The target was a GreA/GreB family elongation factor from Ramlibacter monticola: MGAQVFLVGDAGEPPTQVTLVYPQDADSASGRISVLSPLGASLFGLSVGETASWRAFGRVHSARIVSVLAKHANARGVAP

The starting binder was an antibody Fv: VH: EVKLVESGGDLVKPGGSLKLSCAASGFTFSDIWMSWVRQTPDKRLEWVATINPDGSKKYYPDSVKGRFTISRDNAKNTLYLQIDSLKSEDTAIYFCARPLSAKRSAYWGQGTSVTVSS VL: DIVMTQSPATLSVTPGDRVSLSCRASQTINTLLHWYQQKSHESPRLLIKFASELMSGIPSRFSGSGSGSDFTLSINSVEPEDVGVYYCQNVLRYPLTFGGGTKLEIK

The two are predicted to dock like this:
């Protein structure tokens, strides 16, 4: 938890950063996304280069993972 | 086939104004963020503006902020750059650009030339 | 602002040479860097996205590597058609700054 993920969507927007957190720590205004949310759950277990897909508001959304920065290094169990 | 065609470049005096246009085709223009990038005579590249699909967000570097205004007309598939208070350092070729996205390659037009000279 | 520094400014080579072009960022940008090629009298073309991902249609002799602040564009066997100027670009955050370019030329 605490991993920072950089995402690229389909519209050419600049890469966005989200931080995966426990539900009680979620704050969408600061980009802190619950691991139980559709987006957060879709990112779990994915690697750089993979595409996350999630359903929200009756639509399917997708974004590609272009970088992952754990709480200062590889929070997903891979040591630097 | 993606096309971006810039126009409106001209020779102008310092302090003058120009409005550049970029006609877009071959993709759904209204869904896509768009940018302007310029290339100065010494071949340096400089990003100068970005706008989101509905025009509600606009971004500029400090070197042009307050003098340049990016805008778009989605009904006409046209991107604009209003350039005011022109300086000699604004002399450049101005490219209209579609940035890279998850599903689409980046694409740059052929550019339109702006020369600011006394 | 993130300053992008490219070296060398000019690289003169013989066809078949293996070459490396350097780009250094003044602050860490992870892998959020693009490489462009601009041939004479053309607009820039995206070669490599996100430091290492080769764009469709770009020859496999091109490759990119690096993360953080040090990045390399490599051409494992230069061909005459590769003549041009190569630019790196920060795409982490605004302003989206470019390096000064490396001119590749054939002897």
């Amino acid at each position: 938890m605490g991993a920072q993920v950089f995402l690229v969507g389909d519209a050419g927007e600049p890469p966005t950063q989200v931080t995966l957190v426990y539900p009680q720590d979620a704050d969408s205004a600061s980009g802190r996304i619950s691991v139980l949310s559709p987006l957060g759950a879709s990112l779990f277990g994915l690697s750089v280069g993979e595409t996350a897909s999630w359903r929200a508001f009756g639509r399917v959304h997708s974004a590609r993972i272009v970088s992952v920065l754990a709480k200062h290094a590889n929070a997903r169990g891979v040591a630097p | 086939e993606v096309k971006l065609v810039e126009s409106g470049g001209d020779l102008v005096k310092p302090g003058g104004s120009l409005k550049l246009s970029c006609a877009a085709s071959g993709f759904t223009f209204s869904d896509i963020w768009m940018s302007w990038v310029r290339q100065t005579p010494d071949k340096r590249l400089e990003w100068v503006a970005t706008i989101n699909p509905d025009g509600s967000k606009k971004y500029y570097p400090d070197s042009v902020k307050g003098r340049f205004t990016i805008s778009r007309d989605n009904a006409k598939n046209t991107l604009y750059l209003q350039i005011d208070s022109l300086k000699s350092e604004d002399t450049a070729i101005y490219f209209c650009a579609r940035p890279l996205s998850a599903k689409r390659s980046a694409y740059w037009g052929q550019g339109t030339s702006v020369t600011v000279s006394s | 602002d993130i300053v992008m520094t490219q070296s060398p400014a000019t690289l003169s080579v013989t066809p078949g040479d293996r070459v490396s072009l350097s780009c250094r960022a003044s602050q860490t940008i992870n892998t959020l860097l693009h490489w462009y090629q601009q041939k004479s009298h053309e607009s820039p073309r995206l070669l490599i996205k996100f430091a290492s991902e080769l764009m469709s249609g770009i020859p496999s002799r091109f490759s990119g590597s690096g993360s953080g602040s040090d990045f390399t564009l490599s051409i494992n066997s230069v061909e005459p058609e590769d003549v041009g100027v190569y630019y790196c670009q920060n795409v982490l955050r605004y302003p989206l700054t470019f390096g000064g370019g490396t001119k590749l030329e054939i002897k």

The site comprised a target loop running from G9 to P15, together with V48 and the strand residues F6, V8, R64, V66 and S67. Below, the prefixes H: and L: mark the antibody's heavy and light chains, target residues carry no prefix, and numbering is sequential along each chain. All structures and effects on binding were computed rather than measured.

## H:I32D

Once H:I32D was made, the binder was predicted to grip the target more loosely than the parent, meaning the best design so far. In CDR-H1, the isoleucine had rested against A11. The mutant could not be placed reliably, so a mismatch between carboxylate and methyl group remained only a plausible explanation.

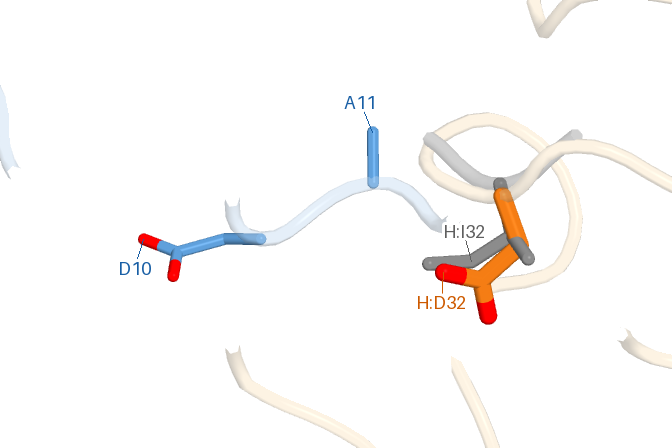
H:I32D is overlaid on the parent's pose near D10 and A11, with the old side chain gray, the new one orange and target residues blue. Each close-up shows one of several predicted models, with close polar atoms joined by dashes; the text goes by what most predictions agree on, which may be fewer bonds.

## L:L32H

With L:L32H, the mutant ranked below the parent in predicted binding. The CDR-L1 leucine had packed against F6 and P15, and histidine kept both contacts while also reaching V66. Its polar ring probably suited this hydrophobic patch less well.

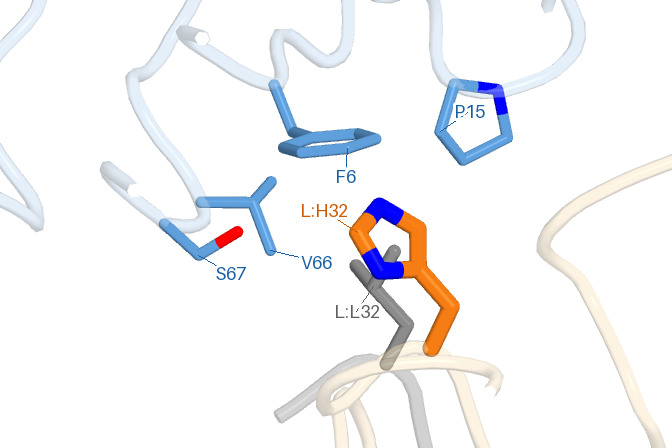
L:L32H is shown with F6, P15, V66 and S67.

## H:P99R

H:P99R was computed to be affinity-reducing. The CDR-H3 proline had lain against G12, where a long, charged side chain may have lacked room, although no dependable pose emerged to confirm this.

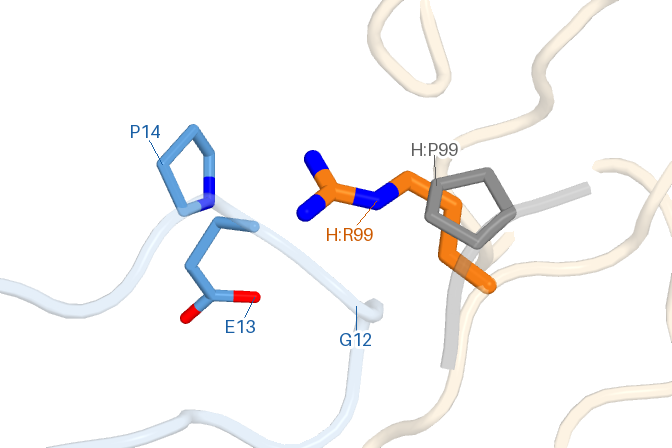
H:P99R is shown beside G12, E13 and P14.

## H:K58T, H:L100Y and L:L32I

Together, H:K58T, H:L100Y and L:L32I gave a predicted improvement on the parent and were carried forward. H:58, in CDR-H2, made no persistent contact with either side chain. In CDR-H3, H:Y100 brushed V8 and R64 as well as G12, which the leucine had grazed, while L:I32 retained F6 and P15. Elsewhere, L:N30 gained a hydrogen bond to S67, and H:R104 lost one to the D10 backbone. The benefit could not be assigned to any single substitution.

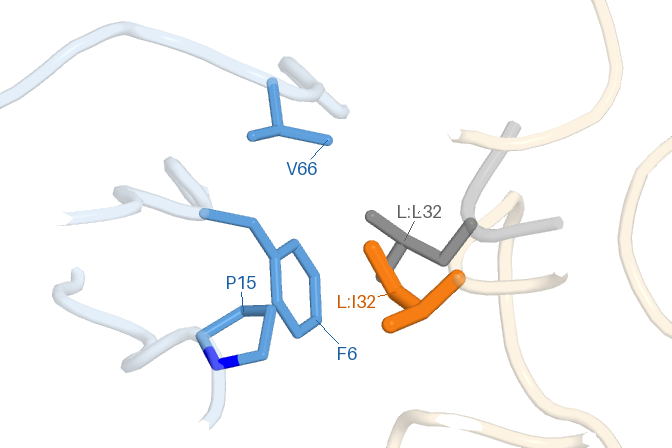
L:L32I is shown with F6, P15 and V66.

## H:Y100D and H:K103I

Put simply, H:Y100D with H:K103I made the modelled binder stick less tightly. Aspartate gave up the light contacts with V8 and R64, and isoleucine still met D10 but could not form the lysine's salt bridge. Both changes made CDR-H3 more negative near an acidic target residue, which may explain the decline.

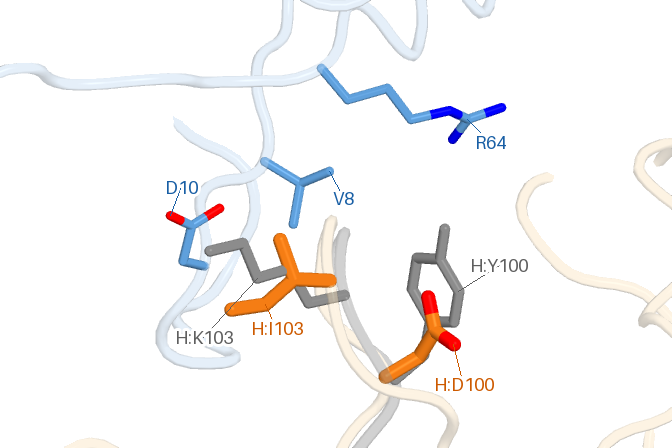
H:Y100D and H:K103I are shown near V8, D10 and R64.

## H:W33Y

Predicted binding improved with H:W33Y, and this mutant became the parent. The CDR-H1 tyrosine preserved the backbone hydrogen bond with A11 and the packing along A11, G12 and E13, but lost the tryptophan's contact with P14. A smaller ring may have fitted the loop more comfortably, though the contacts alone did not explain the gain.

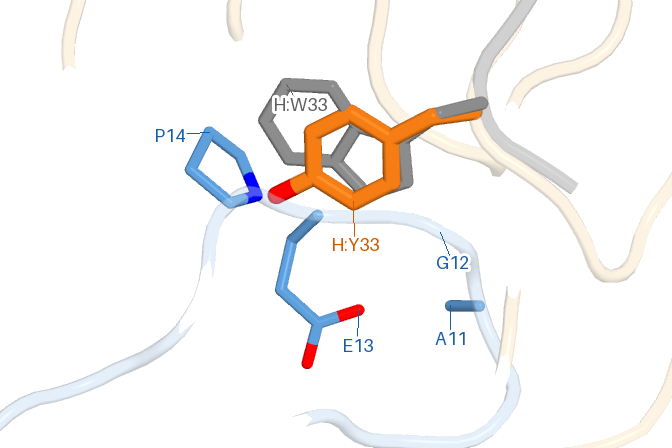
H:W33Y is shown along A11, G12, E13 and P14.

## L:F50N

After L:F50N, the binder was expected to hold the target more loosely than the parent did. The CDR-L2 phenylalanine had spanned V8 and V66, whereas asparagine reached only V66. Poorer coverage of these nonpolar strand residues apparently outweighed the return of the salt bridge from H:K103 to D10, which the parent by then lacked.

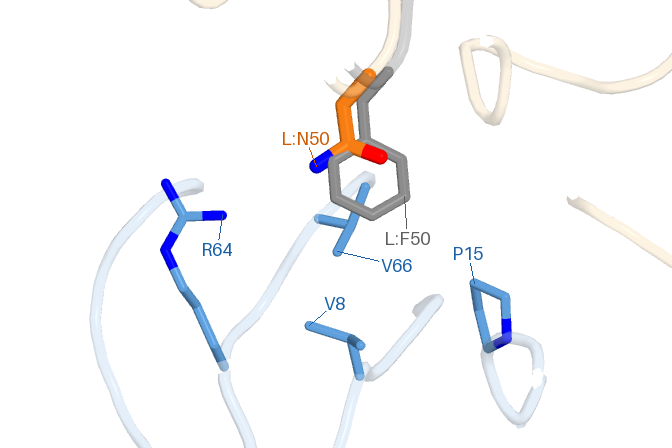
L:F50N is shown among V8, P15, R64 and V66.

## H:I32V and L:T31V

With H:I32V and L:T31V, the mutant ranked above the parent in predicted binding and replaced it. The shorter H:V32 only grazed A11, while H:S101 gained packing against that residue, perhaps because the loops settled differently. In CDR-L1, L:V31 skimmed V66 and S67 as threonine had. Neither substitution was tested alone.

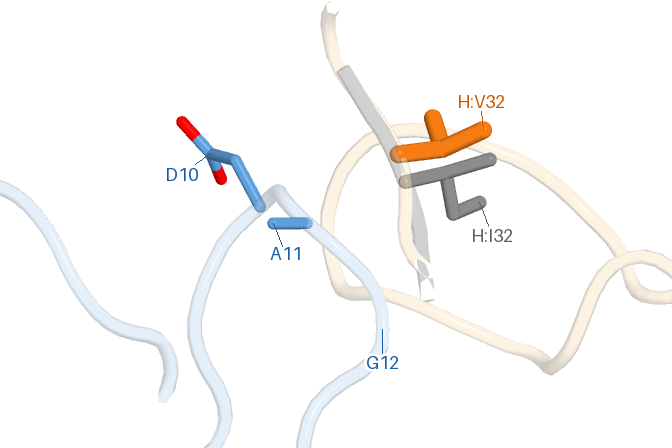
H:I32V is shown beside D10, A11 and G12.

## H:R104S

H:R104S was computed to be roughly affinity-neutral and was not retained. The CDR-H3 arginine had only brushed D10, and serine made no lasting contact. H:K103 regained its salt bridge as H:A102 lost its packing against V8, changes that may have offset each other.

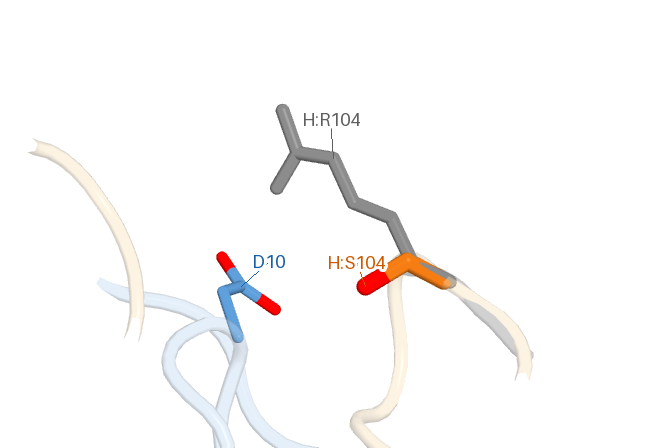
H:R104S is shown near D10.

## H:A102V

H:A102V was a predicted regression from the parent. Both residues formed a backbone hydrogen bond with G9, but valine exchanged the alanine's contact with V8 for contacts with G9, D10 and R64. The branched side chain was probably too bulky to sit where the methyl group had.

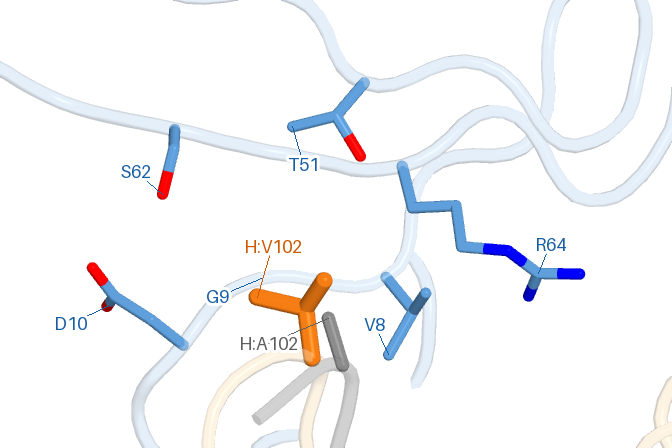
H:A102V is shown with V8, G9, D10, T51, S62 and R64.

## H:A102P and H:K103Y

H:A102P combined with H:K103Y made the modelled binder adhere less tightly. Proline packed against V8, G9 and R64, but the backbone hydrogen bond with G9 disappeared, consistent with proline's lack of an amide hydrogen. Tyrosine made only glancing contact with D10 and T51, where lysine had rested on D10, and H:S101 lost its packing against A11. Either substitution could have been responsible.

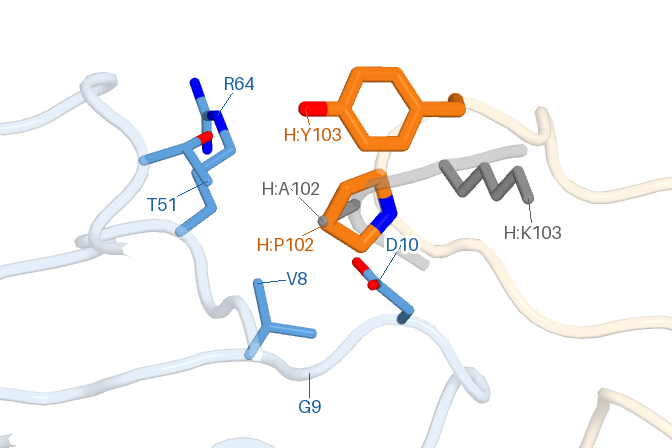
H:A102P and H:K103Y are shown near V8, G9, D10, T51 and R64.

## H:A102V and L:V91A

Predicted binding deteriorated when H:A102V was paired with L:V91A. H:V102 again traded V8 for G9, D10 and R64, while L:91, in CDR-L3, remained at the fringe of P14 and P15. The like charges of L:K49 and R64 were no longer close, but this evidently did not make up for the valine at H:102.

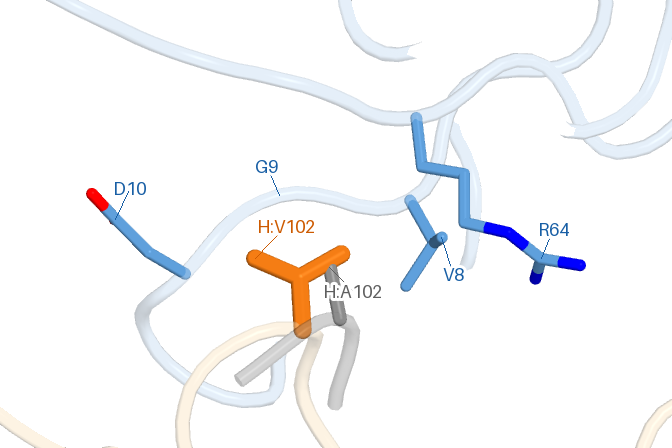
H:A102V is shown beside V8, G9, D10 and R64.

## H:V32P, L:I32T and L:Y94N

Once H:V32P, L:I32T and L:Y94N were made, the predicted grip was far looser than the parent's. Proline grazed A11 much as valine had, but L:T32 kept P15 without F6, and L:N94 in CDR-L3 lost the tyrosine's packing against P14. The contacts of H:P99 with G12 and L:F50 with P15 also lapsed. This broad loss of nonpolar packing plausibly explained the large decline, though individual contributions were unresolved.

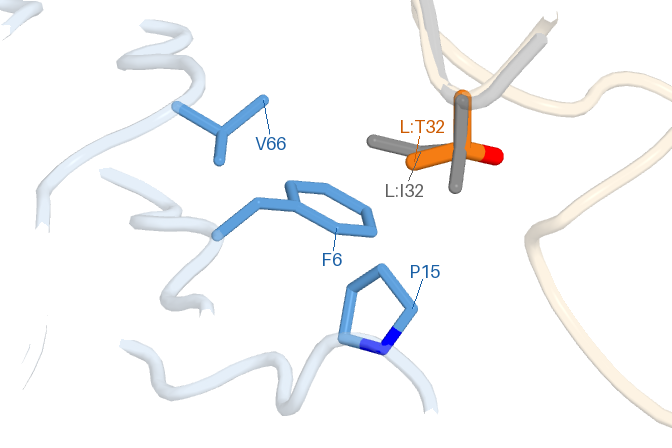
L:I32T is shown with F6, P15 and V66.

## H:S101D

With H:S101D, the mutant fell below the parent in computed binding. Aspartate stayed against D10 and A11 but lost the serine's hydrogen bond to the D10 backbone, and H:A102 lost V8. New contacts formed from H:Y100 to V8 and from H:K103 and H:R104 to D10. These apparently could not compensate for replacing a hydrogen-bond donor with a negative charge beside D10.

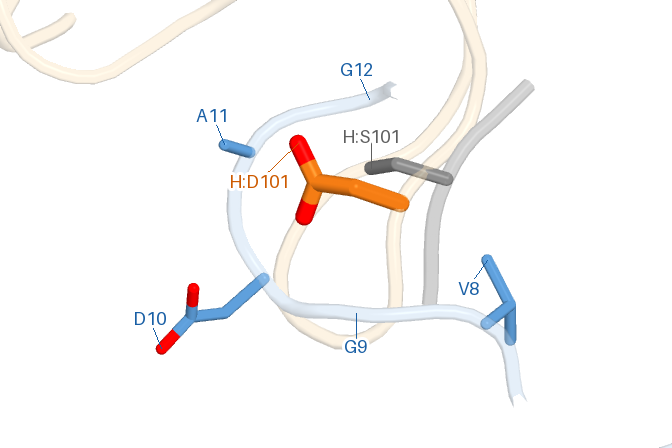
H:S101D is shown along V8, G9, D10, A11 and G12.

## H:R104H

H:R104H was predicted to be about affinity-neutral, and the parent was kept. Histidine, like arginine, made only marginal contact with D10. Taken with the serine mutant, this suggested that the side chain contributed little here.

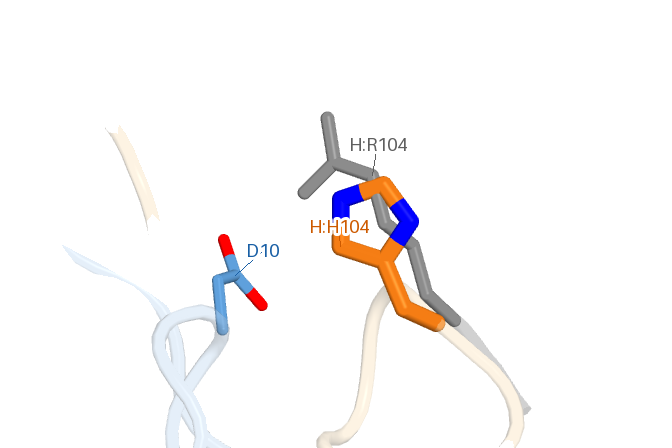
H:R104H is shown near D10.

## H:V32F, H:K103R and L:I32L

The combination of H:V32F, H:K103R and L:I32L was a computed regression from the parent. Phenylalanine packed more fully against A11, arginine kept D10, and leucine added V66 to F6 and P15. However, packing was lost between H:P99 and G12, L:F50 and P15, and L:L92 and F6. The local gains may have displaced neighbouring contacts, but no one substitution could be blamed.

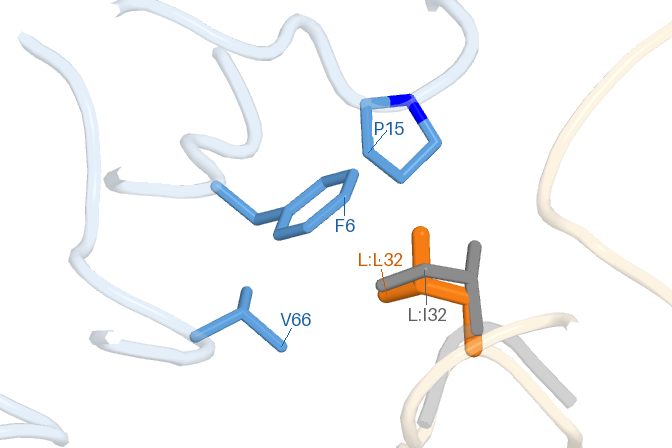
L:I32L is shown with F6, P15 and V66.

## L:I32A

L:I32A made the modelled binder stick less tightly. Alanine lost F6 and scarcely reached P15, and although L:V31 gained packing against V66, a methyl group seemed too small to cover this patch.

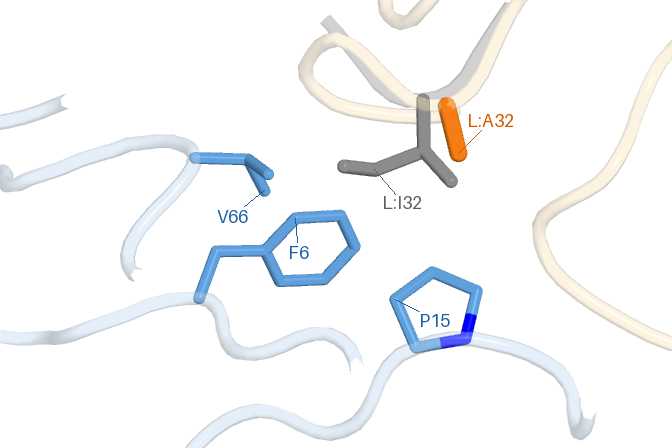
L:I32A is shown beside F6, P15 and V66.

## Requirements of the site

The best design carried H:I32V, H:W33Y, H:K58T, H:L100Y, L:T31V and L:L32I. It ranked far above the starting Fv in predicted binding, with an interface modelled at moderate confidence.

Its sequence was: VH: EVKLVESGGDLVKPGGSLKLSCAASGFTFSDVYMSWVRQTPDKRLEWVATINPDGSKTYYPDSVKGRFTISRDNAKNTLYLQIDSLKSEDTAIYFCARPYSAKRSAYWGQGTSVTVSS VL: DIVMTQSPATLSVTPGDRVSLSCRASQTINVILHWYQQKSHESPRLLIKFASELMSGIPSRFSGSGSGSDFTLSINSVEPEDVGVYYCQNVLRYPLTFGGGTKLEIK

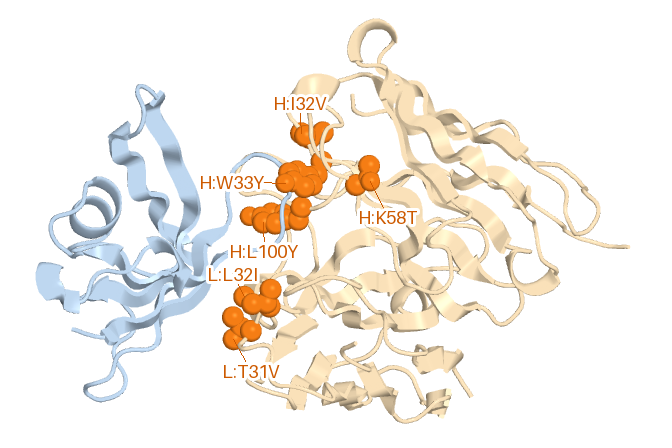
The final complex is shown with the target pale blue, the binder pale orange and side chains that differ from the start as orange spheres.

Along the target loop, the predictions favored compact CDR-H3 residues and hydrogen bonds to the target backbone: proline at H:99 against G12, serine at H:101 bonded to D10, and alanine at H:102 bonded to G9 and touching V8. Tyrosine was preferred to tryptophan at H:33. Valine at H:32 and lysine at H:103 were supported only by combined substitutions, while H:104 tolerated both replacements.

On the light chain, the predictions favored hydrophobic coverage, with a sizeable aliphatic residue such as isoleucine at L:32 over F6 and P15, and phenylalanine at L:50 across V8, P15 and V66. L:L92 on F6, L:Y94 on P14, the L:N30 hydrogen bond to S67 and the L:E53 salt bridge to R64 added to the interface, though none was tested alone. The predictions disfavored polar or very small residues over the hydrophobic patch, acidic residues near D10 and A11, and added bulk at H:99 or H:102.